Mutating an antibody Fv against a Serinicoccus DNA-binding protein

The target is a DNA-binding protein from Serinicoccus: MAGPRFLTLTDVADTLNVSLSQVKALVRSGDLPGVKLGGRGVWRVEAAELEAYIQRMYTRTRESLHLGDGP

The starting Fv, with heavy (HC) and light (LC) chains each numbered sequentially: VH: EVQLQQSGPGLVKPSQTLSLTCAISGDSITGYFAIWNWIRQSPSRGLEWLGRTLYQFKWLNDYAVSVKSRITINPDTSKNQFSLQLNSVTPEDTAVYYCARIKINIFAPQLSIALKVWGQGTMVTVSS VL: QAVVTQPASVSGSPGQSITISCTGTSSDIGKGSYISWYQQHPGKAPKLIIYEDKKRPSGISYRFSGSKSGNTASLTISGLQAEDEANYYCSSFYKHISFGGGTKVTVL

All structures and binding effects here are computed rather than measured.

Round 1 pairs HC Q56V with HC K103R, and the predicted affinity roughly equals that of the starting design. In CDR-H2, valine lies against target Y58 and R62 but cannot keep glutamine's hydrogen bond to R62. In CDR-H3, arginine rests on target N17, which lysine only grazed. The binder shifts, and HC A108 loses its backbone hydrogen bond to target R60. Gains and losses may cancel, and the starting sequence remains the working design.

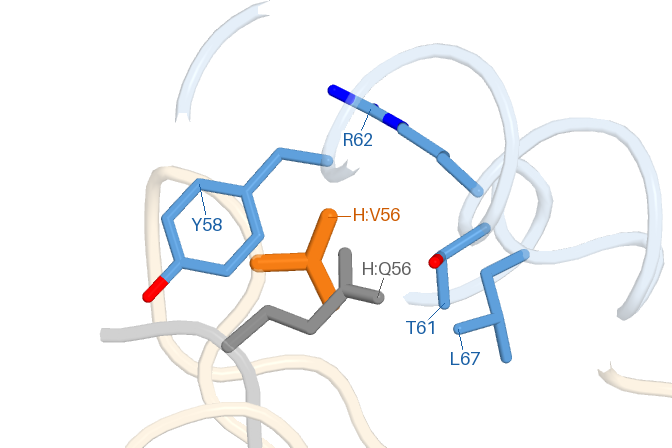
HC Q56V, with the old side chain in gray, the new one in orange, and target Y58, T61, R62 and L67 in blue. Each close-up shows one of several predicted models, with close polar atoms joined by dashes; the description keeps to bonds found in a majority of the models.

In round 2, HC Y32H with HC R52Y appears to improve predicted binding. In CDR-H1, histidine keeps tyrosine's contacts with target T15 and I54 and forms a hydrogen bond to target Y58. HC Y52, in CDR-H2, still touches target L65, though without arginine's bond to its backbone, while HC P109 gains a backbone hydrogen bond to target R60. The small polar ring may suit target Y58, but either mutation could supply the gain. Both enter the working design.

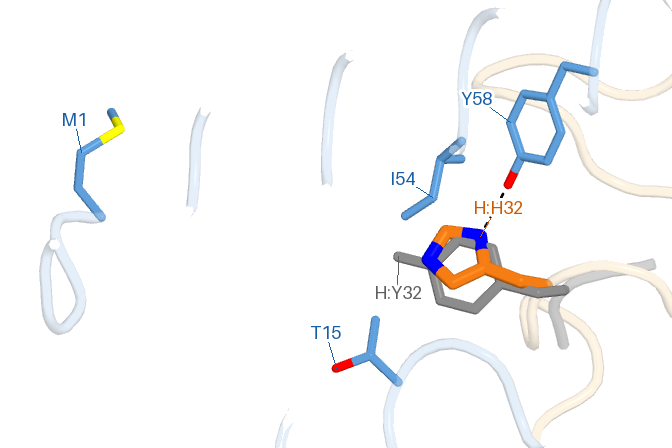
HC Y32H beside target T15, I54 and Y58.

Round 3 tries HC F33V, which is predicted to be strongly affinity-reducing. This CDR-H1 phenylalanine covers a hydrophobic patch formed by target L16, I54, M57 and Y58. Valine is probably too short to span it, although the mutant cannot be placed reliably enough to describe its contacts. Phenylalanine stays.

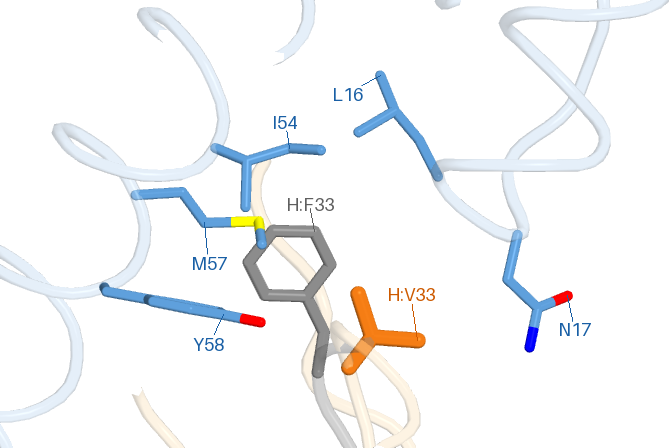
HC F33V among target L16, I54, M57 and Y58.

Round 4 combines HC F57Y and HC K116D, and their computed affinity exceeds that of the working design. The CDR-H2 ring remains against target Y58 but trades contact with target Q55 for contact with E51, whose carboxylate is a natural partner for the new hydroxyl and forms a hydrogen bond with it. Neither residue at HC position 116 touches the target consistently, although this round cannot exclude an indirect effect. Both mutations are carried forward.

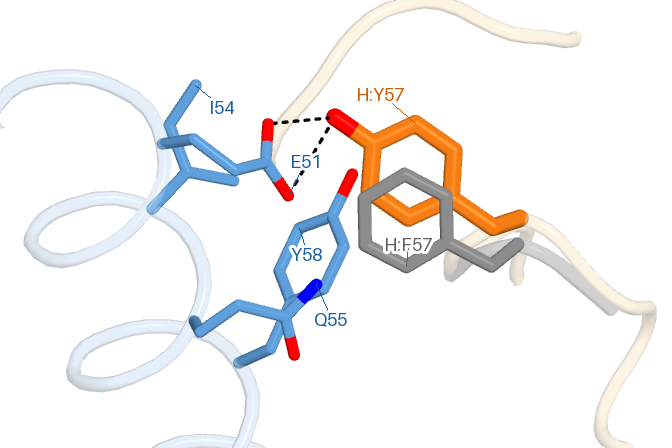
HC F57Y beside target E51, Q55 and Y58.

In round 5, HC F33Y appears to impair modelled binding severely. The mutant has no dependable bound arrangement, so contacts cannot explain the result. Plausibly, the largely nonpolar patch around target L16, I54 and M57 lacks either room or a partner for a hydroxyl. The mutation is dropped.

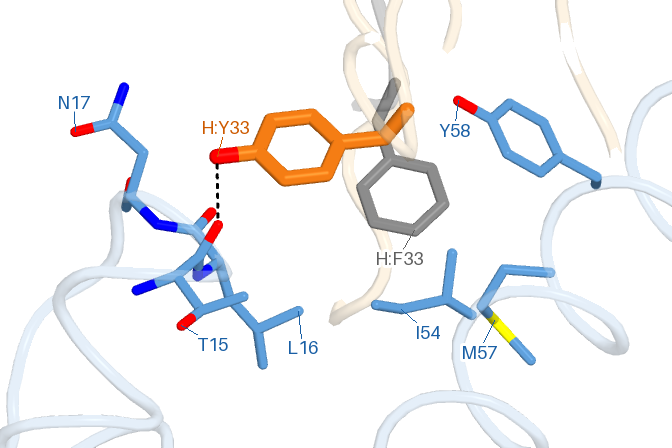
HC F33Y among target L16, I54, M57 and Y58.

Round 6 introduces HC H32L, which the prediction marks as affinity-reducing. Leucine touches target T15, I54 and Y58 but cannot reproduce histidine's hydrogen bond to Y58. HC F33 also loses contact with target I54, and HC K103 its hydrogen bond to the backbone of target N17. Hydrophobic contact alone seems a poor substitute here, and histidine is retained.

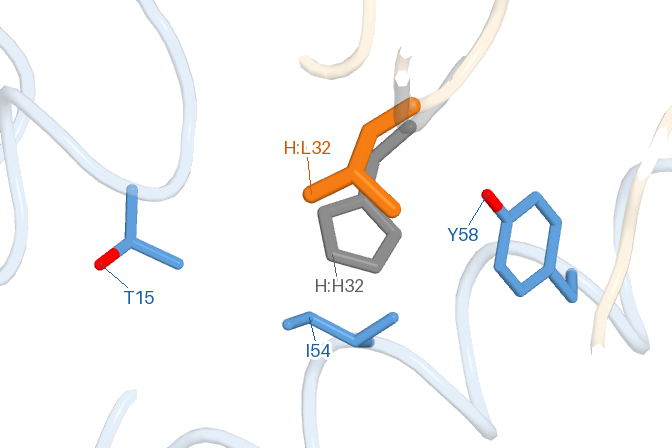
HC H32L beside target T15, I54 and Y58.

Round 7 brings together HC L54Q and HC Q56V, whose expected affinity trails that of the working design by a wide margin. HC L54 lay against target L65, whereas the polar glutamine only brushes target Y58. Valine gives up the hydrogen bonds from HC Q56 to target R62 and the backbone of Y58. The binder shifts, and HC I35 and Y52 also leave target L65. Since HC Q56V was tolerated in round 1, uncovering that leucine may be the larger cost, but both the background and the partner mutation differ. Neither mutation is kept.

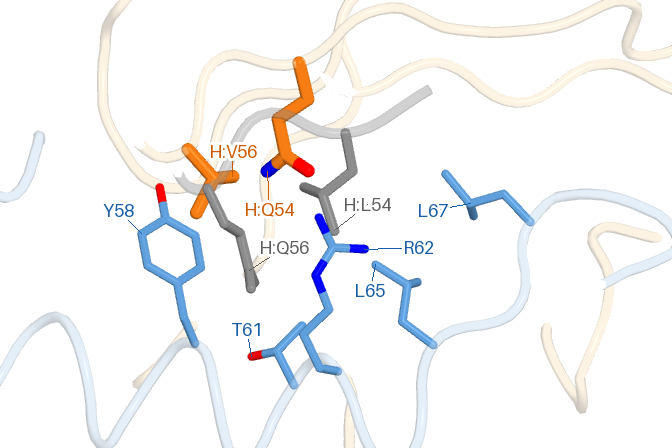
HC Q56V and HC L54Q near target Y58, R62 and L65.

In round 8, HC H32F with LC F93I appears to weaken predicted binding greatly. Like leucine before it, HC F32 touches target T15, I54 and Y58 without a hydrogen bond. In CDR-L3, isoleucine scarcely reaches target L65, on which the larger ring of LC F93 rested. Both losses may contribute, in unknown shares, and the working design stands.

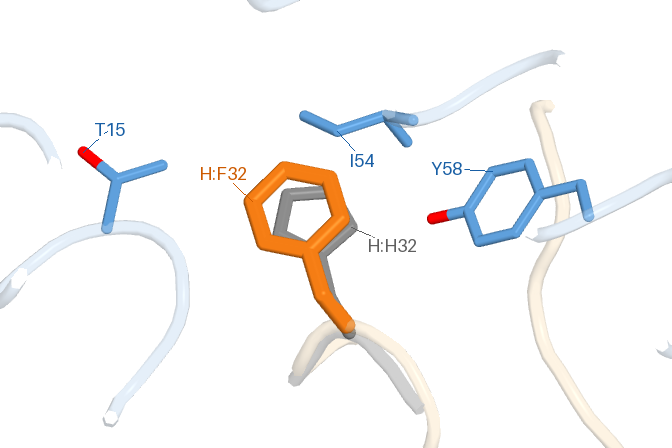
HC H32F beside target T15, I54 and Y58.

Round 9 tests HC Y52W with HC Y57I, a pair computed to be affinity-reducing. Tryptophan keeps tyrosine's contact with target L65 but not the one with L67. Isoleucine still meets target Y58 but neither touches nor bonds to target E51. That lost polar link is a plausible cause, though the tryptophan may also matter. Both are discarded.

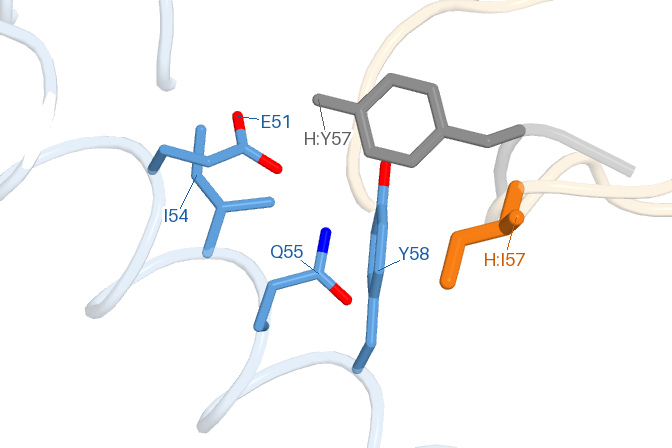
HC Y57I beside target E51, Q55 and Y58.

Round 10 makes the reversion HC Y57F, and its predicted affinity falls below that of the working design. Phenylalanine contacts target Q55, Y58 and P71 but loses E51. Because HC D116 remains in place, this comparison isolates the hydroxyl and suggests that its hydrogen bond contributed to the gain in round 4. Tyrosine stays.

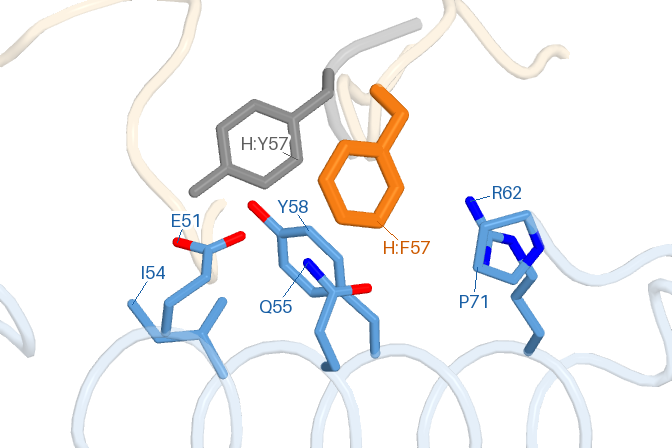
HC Y57F near target E51, Q55, Y58 and P71.

In round 11, HC Y57V appears to impair computed binding. Valine retains only the contact with target Y58. Like phenylalanine and isoleucine, it has nothing to donate to target E51, which supports the view that nonpolar contact is only part of this position's job. The mutation is set aside.

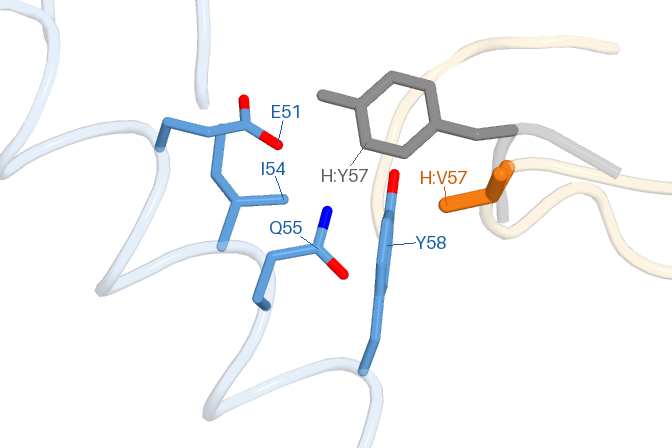
HC Y57V beside target E51, Q55 and Y58.

Round 12 introduces HC Q56Y, modelled as strongly affinity-reducing. Tyrosine lies against target Q55 and Y58 but forfeits glutamine's hydrogen bonds to target R62 and the Y58 backbone. Its neighbor HC Y57 also loses contact with target Y58. The bulky ring probably disturbs the seating of CDR-H2 as well as removing polar links, and glutamine is retained.

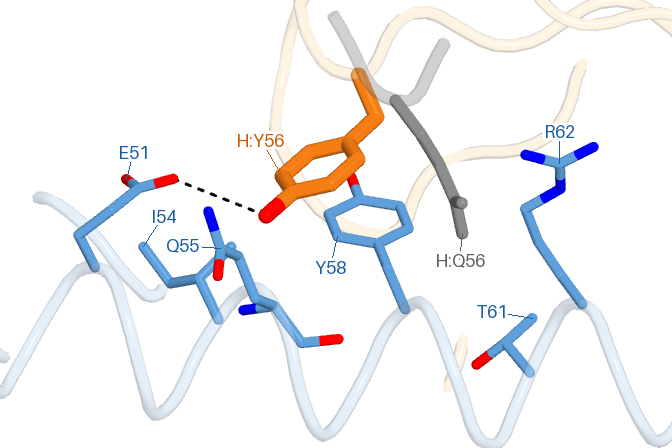
HC Q56Y near target Q55, Y58 and R62.

In round 13, the predicted affinity conferred by HC I113L exceeds that of the working design. This CDR-H3 isoleucine hardly reached target L65, whereas leucine settles against it. HC H32 also gains close contact with target Y58. The two side chains are isomers, so the benefit probably comes from shape: leucine branches farther from the backbone and may put its bulk nearer the target. The mutation is adopted.

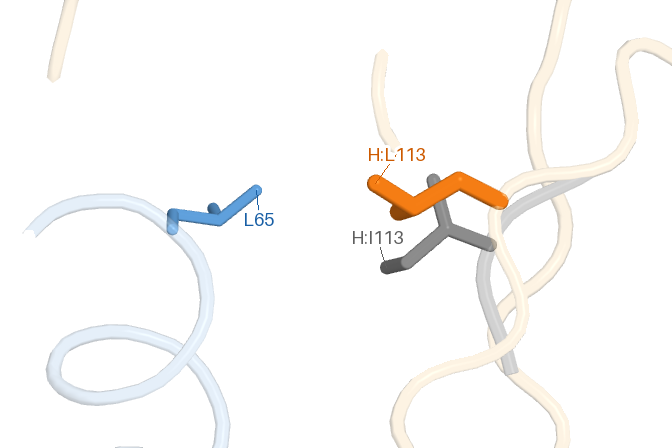
HC I113L beside target L65.

In round 14, HC F33V with HC L111V appears to reduce predicted binding. HC V33 touches target N17 and M57 but abandons L16, I54 and Y58. In CDR-H3, HC V111 keeps leucine's contact with target S64 and exchanges L65 for R60. A new hydrogen bond from HC D27 to target N17 seems insufficient to repay the lost hydrophobic contact. Neither mutation is kept.

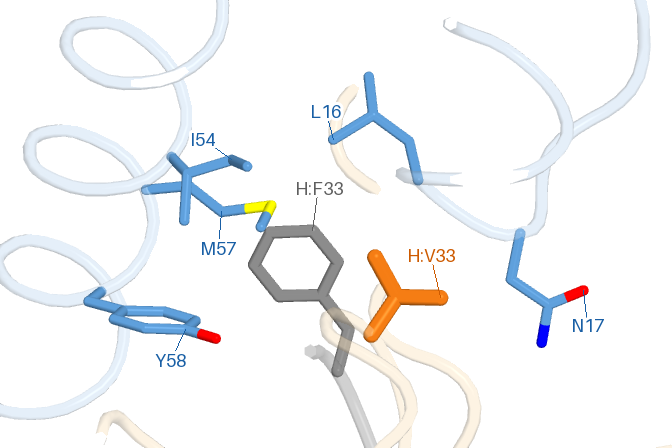
HC F33V among target L16, N17, I54, M57 and Y58.

Round 15 applies HC F33V alone to the current working design, and it is predicted to be strongly affinity-reducing. Valine again reaches only target N17 and M57, and HC Q56 loses its bond to the backbone of target Y58. This supports the inference that the patch needs a full ring. The contacts do not clearly explain why the loss was milder alongside HC L111V. Phenylalanine stays.

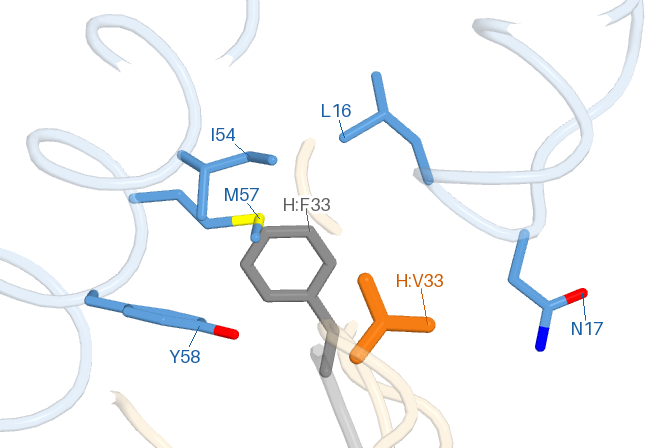
HC F33V near target L16, N17, I54, M57 and Y58.

The best design overall comes from round 13 and carries HC Y32H, R52Y, F57Y, I113L and K116D, with the LC unchanged. It is predicted to bind far better than the start, with moderate confidence in the modelled interface.

Its sequence: VH: EVQLQQSGPGLVKPSQTLSLTCAISGDSITGHFAIWNWIRQSPSRGLEWLGYTLYQYKWLNDYAVSVKSRITINPDTSKNQFSLQLNSVTPEDTAVYYCARIKINIFAPQLSLALDVWGQGTMVTVSS VL: QAVVTQPASVSGSPGQSITISCTGTSSDIGKGSYISWYQQHPGKAPKLIIYEDKKRPSGISYRFSGSKSGNTASLTISGLQAEDEANYYCSSFYKHISFGGGTKVTVL

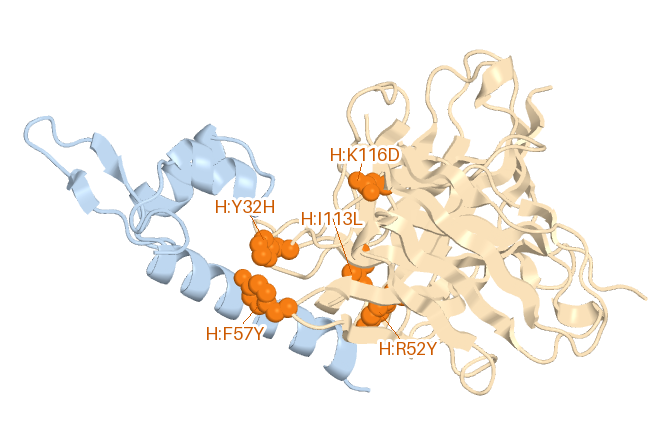
The final complex, with the target in pale blue, the binder in pale orange and the mutated side chains as orange spheres.

The predictions favor a binder that covers two hydrophobic areas of the target and places polar groups around its Y58. The patch of target L16, I54, M57 and Y58 calls for phenylalanine at HC 33. Target L65 is best surrounded by aromatic and leucine side chains, here HC Y52, L111 and L113 and LC F93. The favored polar partners are HC H32 for target Y58, HC Q56 for target R62 and the Y58 backbone, and HC Y57 for target E51. HC I106 and A108 bond through their backbones to target R60, and HC F107 rests on target V18, Q22 and L26, but alternatives at these positions are untested.

The predictions argue against shrinking HC F33 or giving it a hydroxyl, against purely nonpolar side chains at HC 32 and 57, and against a bulky ring at HC 56. They also disfavor withdrawing side chains from target L65, although that lesson rests mainly on paired mutations.